Side-chain changes in a nanobody designed against a clostridial PilT domain protein

A lysine in a loop near the C-terminus is the most distinctive residue of the site considered here, on a PilT domain protein from Clostridia. Around it lie the rest of that loop, a second short loop, parts of several helices and the N-terminal segment. The binder is a nanobody (VHH). All structures and effects described here come from comparing computed models of the complex, and none has been measured.

Target sequence: MSLSGKIAVDANVILSAVIGGKAGRIFREATALEFVTVPAILDEVKKYLPVLAKKKGLSLGLMRSVLDLLPLTIASEETYADFLDQARVQVGNRDPDDVPLLALALSLACPVWSNDDDLKGLAEVKVYTTAELLAKRNTLIG

Starting nanobody: QVQLVESGGGLVQAEGSLRLSCLVSGDNFSSYVLGWYRQAPGKQREFVARIEPDGETNYADSVRGRFTISKDNSKKTLYLQMGSLQPEDTAVYYCRLVDTAPYWGQGTQVTVSS

In silico complex, binder last:
């Protein structure tokens, strides 16, 4: 059996996939899983891509092509707007730029996929790392 | 298929206590991330508590210190011990396997009278 349902995707795992990292395996292999994100996350990825291309010595054009091929669903603000206040409470003193992604996860009642340790402390939202998702894929539910 | 069945709801007076149970049918119960959620009439569903496979727990601020989540791996049962109940705790309470797939119970009504 394969992973199914929805997962809200943070910028760091998208960037990992774009540079050929382990996140790419989840995007390619968990085909029954819907990967959702918010416009703010996609904007963050696009902003950092040129910096990452220089740092890694990779083709920016190729990285943009890989990004365009990832199976991402970009949620409209209508989807998560009603959960922004709840997400702000959860974020507390953390980075407020995380609020839209967390609001999406709350609205869909789905986990977040992120390698950011700061997000692991959240009470209301379950966060999976790439390593945890790879291990979960190997352990079937059913 | 994972199935979750809640029980133990009912009518209780303010300051009273109640214990909810959730029987879980999945094969890997001990490895599940399990939680309780609630929805009051006309309000959005909200998180109450979560328990990890290793026993680590998380609580919403509104219930911390009054509610205790626990589980019994041998009985494949999740519990919510609710103490110091207030009318604001009135809601349908849902058991959930926290996963990428949506595994929810049918809910059990808790009503707290003043």
């Amino acid at each position: 059996m394969s992973l199914s349902g929805k997962i809200a995707v943070d910028a760091n795992v998208i960037l990992s996939a774009v540079i050929g990292g382990k996140a790419g395996r989840i995007f390619r292999e968990a085909t029954a899983l819907e990967f959702v994100t918010v416009p703010a996350i996609l904007d963050e990825v696009k902003k950092y891509l040129p910096v990452l291309a220089k740092k890694k010595g990779l083709s920016l054009g190729l990285m943009r092509s890989v990004l365009d091929l990832l199976p991402l669903t970009i949620a409209s603000e209508e989807t998560y707007a009603d959960f922004l206040d709840q997400a702000r409470v959860q974020v507390g003193n953390r980075d407020p730029d995380d609020v839209p992604l967390l609001a999406l996860a709350l609205s869909l009642a789905c986990p977040v996929w992120s390698n950011d340790d700061d997000l692991k402390g959240l009470a209301e939202v379950k966060v999976y790392t790439t390593a945890e998702l790879l291990a979960k894929r190997n352990t079937l539910i059913g | 298929q994972v199935q979750l069945v809640e029980s133990g709801g009912g009518l209780v007076q303010a300051e009273g206590s109640l214990r909810l149970s959730c029987l879980v049918s999945g094969d890997n119960f001990s490895s599940y991330v399990l939680g309780w959620y609630r929805q009051a009439p006309g309000k959005q569903r909200e998180f109450v508590a979560r328990i990890e496979p290793d026993g680590e727990t998380n609580y919403a601020d509104s219930v911390r210190g009054r509610f205790t989540i626990s589980k019994d791996n041998s009985k494949k049962t999740l519990y919510l011990q609710m103490g110091s109940l207030q009318p604001e705790d009135t809601a349908v309470y849902y058991c959930r396997l926290v996963d990428t797939a949506p595994y929810w119970g049918q809910g059990t009504q808790v009503t707290v009278s003043s």

Residues are numbered sequentially along each chain, not by an antibody scheme. In the starting model, the target's lysine, Lys126, forms a salt bridge with Glu52 of the nanobody's CDR2 and lies against Val98 of CDR3. The binder's Phe47, Arg50 and Asn58 meet the preceding stretch of target loop, Leu122 to Glu124. Elsewhere, binder Asp99 pairs with target Lys136, and framework Gln44 rests on target Phe83. Each variant is made from, and compared with, the best design so far, called the incumbent.

Variant 1. CDR3 receives serine in place of Arg96 and lysine in place of Thr100. Arg96 lies against target Ala109 and hydrogen-bonds to its backbone, while Thr100 only grazes target Ser4. By the model, the variant is far more likely to bind, and it becomes the incumbent. Ser96 has no consistent target contact, but Lys100 hydrogen-bonds to Ser4. Binder Ala101 gains a backbone-to-backbone hydrogen bond with target Lys6, framework Tyr37 settles on Ala109, and framework Arg45 bonds to the backbone of target Ser107. Removing the bulky arginine may let the framework approach while CDR3 lines up along the target's N-terminal segment, although neither change can be credited alone.

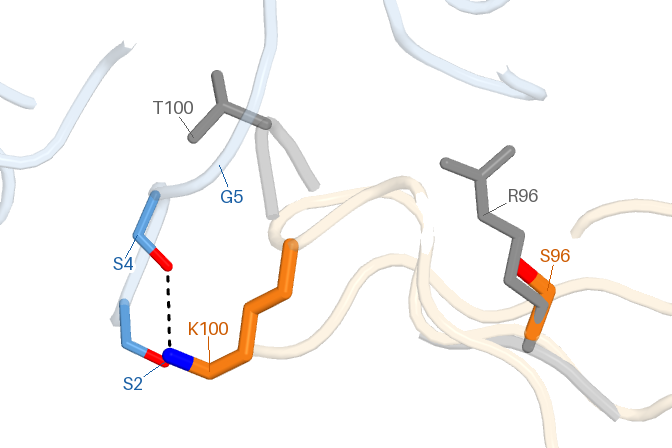
Serine in place of Arg96 and lysine in place of Thr100, with the old binder laid onto the new pose, old side chains in gray, new ones in orange, and target Ser2, Ser4 and Gly5 in blue. Here and below, any dashes link polar atoms that lie close in one sampled model; the discussion ignores those that don't recur across predictions.

Variant 2. The change is threonine in place of Asp99 in CDR3. In the incumbent, this aspartate rests on target Leu3, pairs backbone to backbone with Ser4 and hydrogen-bonds to Tyr128. The result is a much poorer predicted binder, and Asp99 stays. Thr99 keeps the Leu3 and Ser4 contacts but loses the bond to Tyr128, which suggests that a carboxylate suits the tyrosine hydroxyl better than a neutral, branched side chain does.

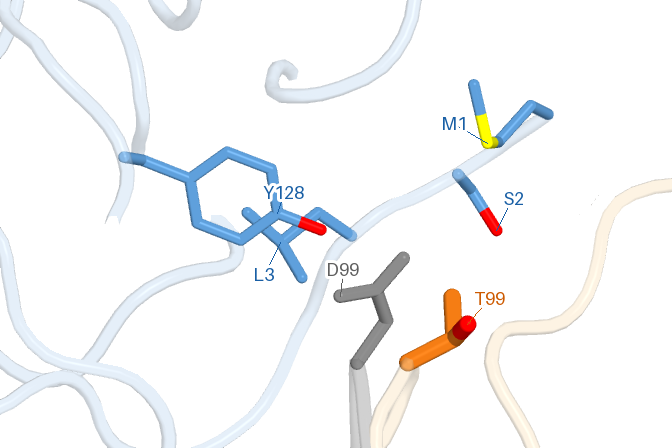
Threonine in place of Asp99, with target Met1, Ser2, Leu3 and Tyr128.

Variant 3. CDR1 carries tryptophan in place of Tyr32, a residue with no lasting contact with the target. This variant is a better predicted binder and takes over as the incumbent. Trp32 hydrogen-bonds to the backbone of target Ser2, and its neighbour Val33 now lies against target Lys126. The indole NH probably reaches a backbone carbonyl that the tyrosine hydroxyl does not, adding a hold on the target's N-terminus.

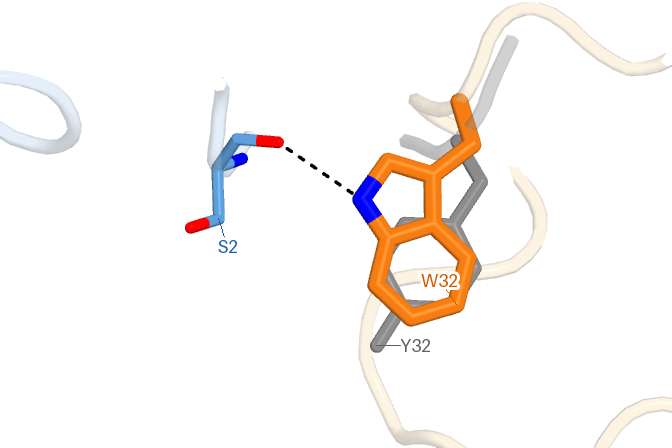
Tryptophan in place of Tyr32, with target Ser2.

Variant 4. CDR3 has serine in place of both Lys100 and Ala101. The lysine hydrogen-bonds to target Ser4, and the alanine pairs with the backbone of target Lys6 while touching Cys110. The model finds binding far less likely, so the incumbent stands. Both serines merely brush the N-terminal segment, and the contacts of binder Trp32, Val33 and Arg45 with target Ser2, Lys126 and Gln86, respectively, are lost. The two changes together seem to loosen CDR3, with effects that spread across the interface.

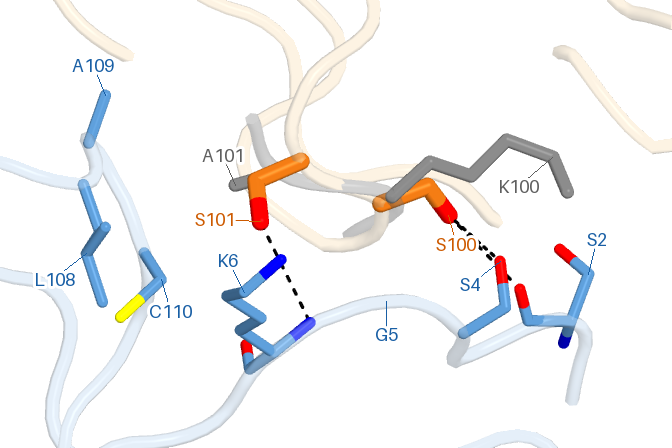
Serine in place of Lys100 and Ala101, with target Ser2, Ser4 to Lys6, and Leu108 to Cys110.

Variant 5. This variant combines leucine in place of Ser31 in CDR1 with proline in place of Asn58 in CDR2. Ser31 scarcely reaches target Lys136, and Asn58 sits against target Ala123. Predicted binding is about the same, and neither change is kept. Leu31 rests on target Ser2, and Pro58 maintains the contact with Ala123. That contact may not need the asparagine's amide, though opposing effects of the two changes could also cancel.

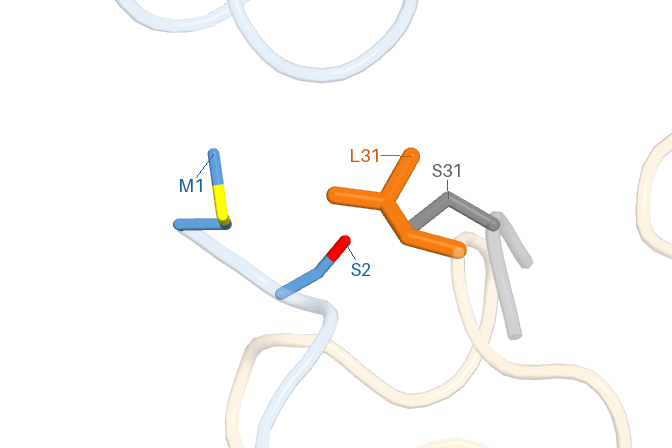
Leucine in place of Ser31, with target Met1 and Ser2.

Variant 6. The changes are proline in place of Val33 in CDR1 and tryptophan in place of Tyr59 in CDR2. Val33 lies against target Lys126, whereas Tyr59 only skims target Ala123. The pair gives a poorer predicted binder and is dropped. Pro33 leaves Lys126 and just grazes target Tyr128, while Trp59 remains marginal. Binder Trp32 and Arg50 lose their bonds to target Ser2 and Val125. New contacts, of binder Val98 with Lys126 and of Asp99 with Tyr128 and Lys136, do not compensate. Proline's constrained backbone may displace the adjacent Trp32, but its effect is not isolated.

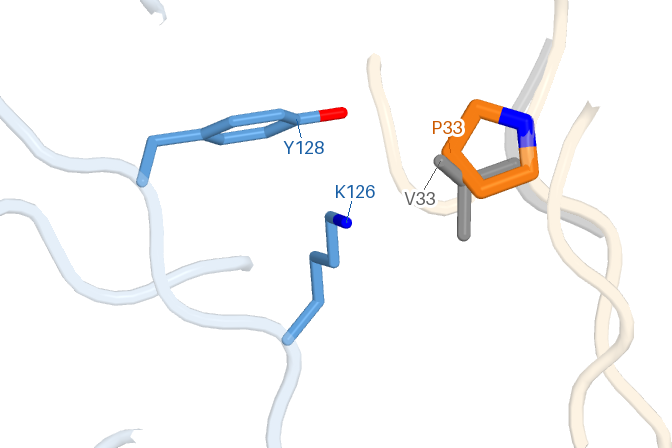
Proline in place of Val33, with target Lys126 and Tyr128.

Variant 7. Glutamate in place of Asp99 adds one methylene to the CDR3 residue that contacts target Leu3, Ser4 and Tyr128. By the model, this variant is less likely to bind, and the aspartate is retained. Glu99 keeps all of those contacts and adds a salt bridge to target Lys136. However, binder Trp32, Val33 and Arg50 let go of target Ser2, Lys126 and Val125, respectively. Fitting the longer side chain plausibly shifts the nanobody enough to cost more than the salt bridge returns.

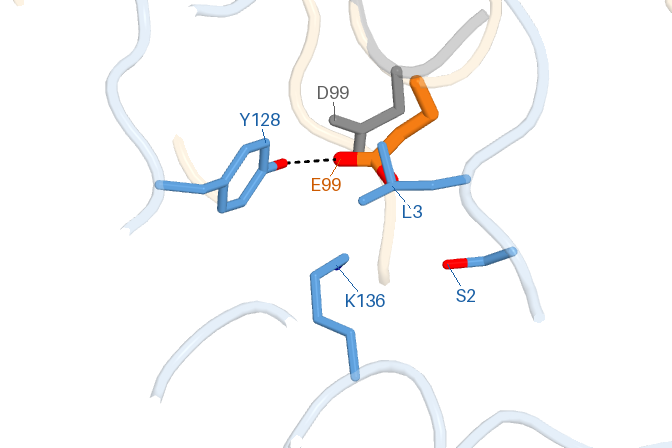
Glutamate in place of Asp99, with target Ser2, Leu3, Tyr128 and Lys136.

Variant 8. Isoleucine in place of Asn58 in CDR2 accompanies alanine in place of Pro102 in CDR3. The original residues touch target Ala123 and Lys6, respectively. The variant is a far poorer predicted binder and is set aside. The model cannot place it on the target with confidence, so there are no contacts to explain the result. Proline may help hold CDR3 in shape, or a branched side chain may fit badly at position 58, and this variant cannot distinguish the two.

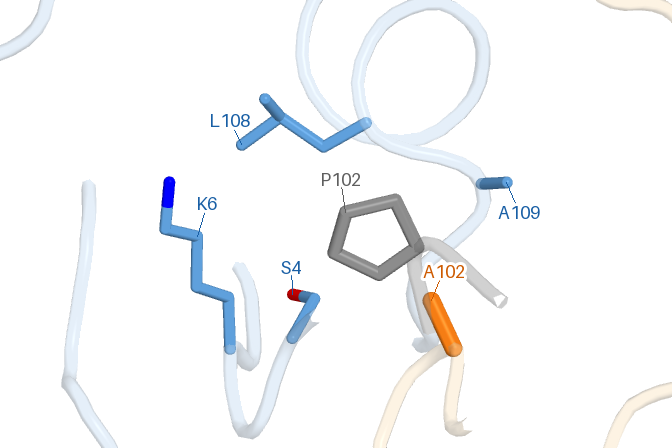
Alanine in place of Pro102, with target Ser4, Lys6, Leu108 and Ala109.

Variant 9. CDR2 has tryptophan in place of Arg50, which hydrogen-bonds to the backbone of target Ala123 and Val125 and lies alongside Lys126. Binding becomes much less likely in the model, and Arg50 stays. No reliable arrangement of the complex emerges. Arginine can donate hydrogen bonds to several carbonyls from the end of a flexible chain, which a rigid indole with a single donor presumably cannot imitate.

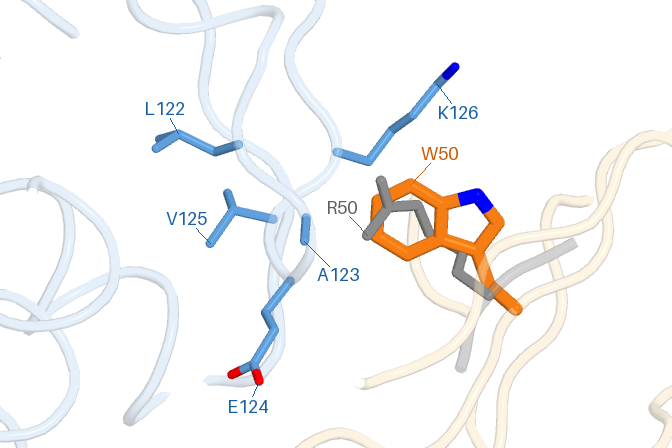
Tryptophan in place of Arg50, with the target loop from Leu122 to Lys126.

Variant 10. Asparagine in place of Asp99 keeps the size but removes the charge of the binder residue that meets target Leu3, Ser4 and Tyr128. A much poorer predicted binder results, leaving the incumbent unchanged. The variant's position on the target is too uncertain for contacts to be read. Because the two side chains are so alike in shape, the loss points to the negative charge, or to the carboxylate's strength as a hydrogen-bond acceptor.

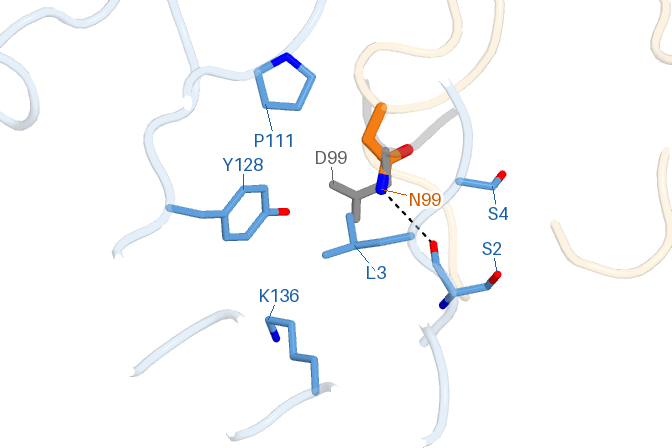
Asparagine in place of Asp99, with target Ser2 to Ser4, Pro111, Tyr128 and Lys136.

Variant 11. The binder has tyrosine in place of Trp32, as at the start, and serine in place of Lys100. The outgoing residues hydrogen-bond to the backbone of target Ser2 and to Ser4, respectively. The model makes this variant far less likely to bind, and it is not kept. Tyr32 rests on target Met1, and Ser100 still bonds to Ser4. Binder Asp99 gains a salt bridge to target Lys136, while Val33 loses target Lys126 and Arg50 loses Val125. The drop exceeds the gain from Trp32 in variant 3, suggesting that lysine offers more than a hydrogen bond, perhaps through its reach or charge.

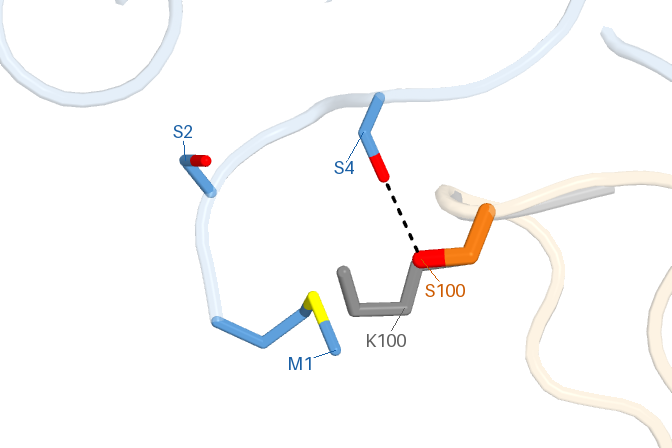
Serine in place of Lys100, with target Met1, Ser2 and Ser4.

Variant 12. Methionine in place of Asp99 puts a flexible, nonpolar side chain where the aspartate contacts target Leu3, Ser4 and Tyr128. It yields a far poorer predicted binder, and the incumbent remains. The model gives no dependable placement for it. Methionine might suit the nearby leucine, but it lacks the carboxylate, which is the likely cause here as with threonine and asparagine.

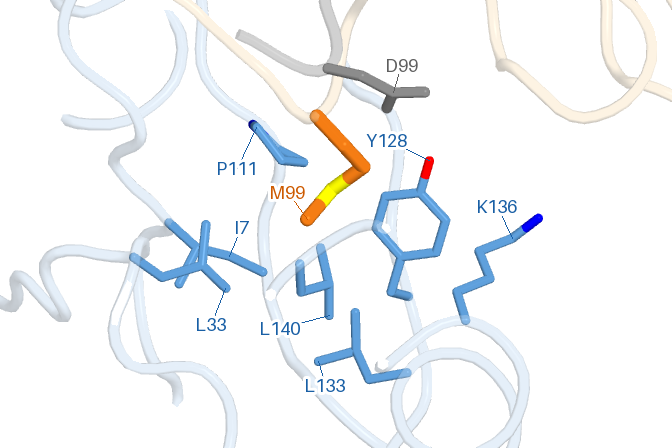
Methionine in place of Asp99, with target residues including Pro111, Tyr128, Leu133 and Lys136.

Variant 13. The change is leucine in place of Arg50, the CDR2 residue that touches target Lys126 and bonds to the backbone of Ala123 and Val125. By the model, the variant is much less likely to bind, so it is discarded. How it would sit on the target is unresolved. Leucine is smaller than the tryptophan of variant 9, so the loss of arginine's hydrogen bonding and charge accounts for both results more plausibly than crowding does.

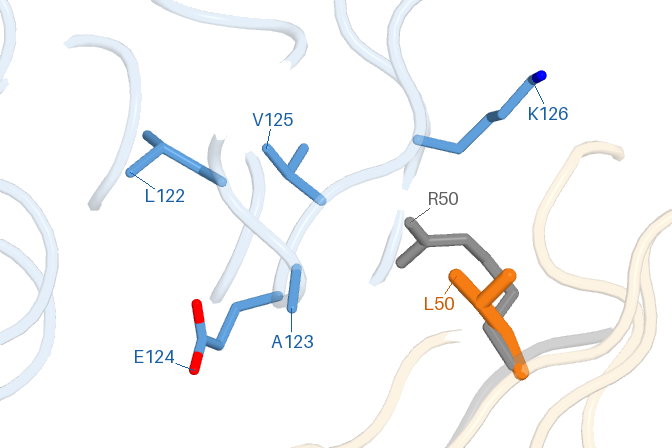
Leucine in place of Arg50, with the variant laid onto the incumbent's pose beside target Leu122 to Lys126.

Variant 14. CDR3 takes threonine in place of Lys100 and leucine in place of Ala101. Lys100 bonds to target Ser4, while Ala101 touches target Cys110 and pairs with the backbone of Lys6. This is a far poorer predicted binder, and neither change is carried forward. Its modelled complex is too uncertain to interpret. Leucine may be too large where the two backbones run close together, but variants 4 and 11 also lack Lys100, and that loss alone could be responsible.

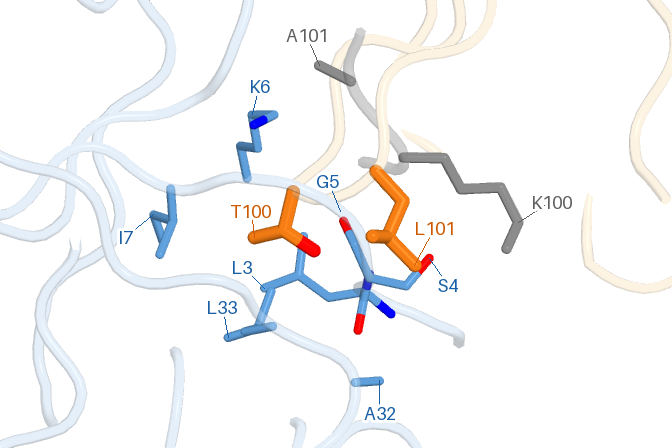
Threonine in place of Lys100 and leucine in place of Ala101, with the variant laid onto the incumbent's pose beside target Leu3 to Ile7, Ala32 and Leu33.

Variant 15. Glutamine stands in place of Val98, a CDR3 residue that lies against target Pro111. The model rates binding as less likely, and the valine is kept. Gln98 hydrogen-bonds to the backbone of target Ala109, but binder Trp32, Val33 and Asp99 lose their respective contacts with target Ser2, Lys126 and Tyr128. A compact nonpolar side chain probably fits the proline ring better, whereas the longer, polar one finds a partner at its neighbours' expense.

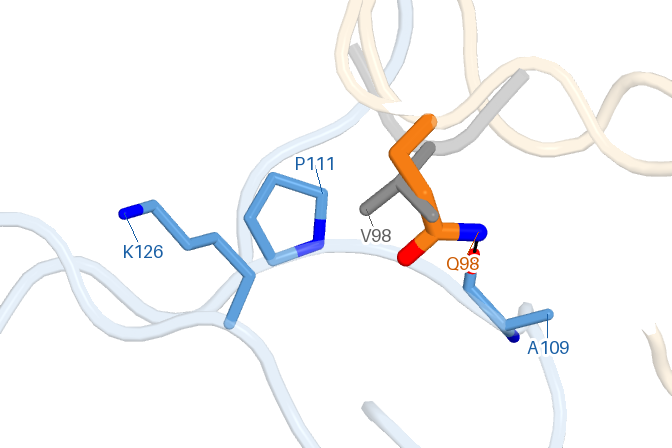
Glutamine in place of Val98, with target Ala109, Pro111 and Lys126.

The best design overall is variant 3, which has tryptophan in place of Tyr32, serine in place of Arg96 and lysine in place of Thr100. It is a far better predicted binder than the starting nanobody, and its interface is modelled with confidence.

Final nanobody: QVQLVESGGGLVQAEGSLRLSCLVSGDNFSSWVLGWYRQAPGKQREFVARIEPDGETNYADSVRGRFTISKDNSKKTLYLQMGSLQPEDTAVYYCSLVDKAPYWGQGTQVTVSS

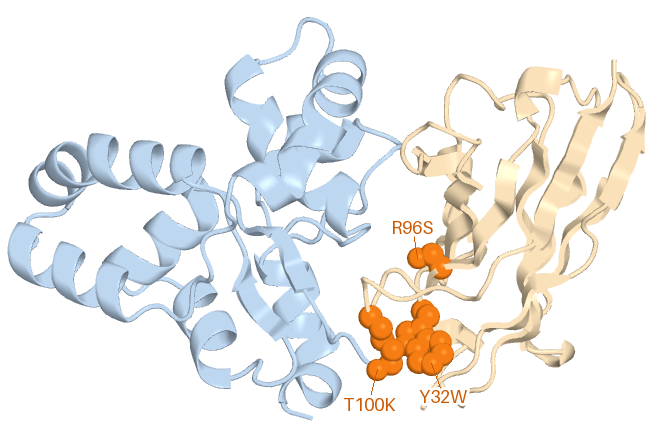
The whole final complex, with the target in pale blue, the binder in pale orange and the side chains that differ from the start as orange spheres.

The predictions favor a binder that satisfies this target's exposed backbone in two main regions. Along the target's N-terminal segment, CDR3 pairs backbone to backbone with Ser4 and Lys6, and a tryptophan at binder position 32 bonds to Ser2. Position 99 calls for a short, acidic side chain that can meet target Tyr128: aspartate is preferred, glutamate is poorer, and the neutral residues tried are far poorer. Position 98 does better with compact, nonpolar valine against target Pro111 than with glutamine. A small residue at 96, along with Val33, Lys100, Ala101 and Pro102, also belongs to the favored design, though the evidence for each comes from paired changes.

Along the target loop from Ala123 to Lys126, the predictions favor arginine at binder position 50 as a donor to backbone carbonyls. Binder Glu52 pairs with Lys126, and framework Tyr37, Gln44, Arg45, Phe47 and Trp104 broaden the interface, but none of these is tested by a change. The models argue against removing the charge at 99, placing a hydrophobic residue at 50 and, less certainly, shortening Lys100. They also give no reason to pursue a new contact, such as a salt bridge to target Lys136, when it comes at the cost of those already made by binder Trp32, Val33 and Arg50.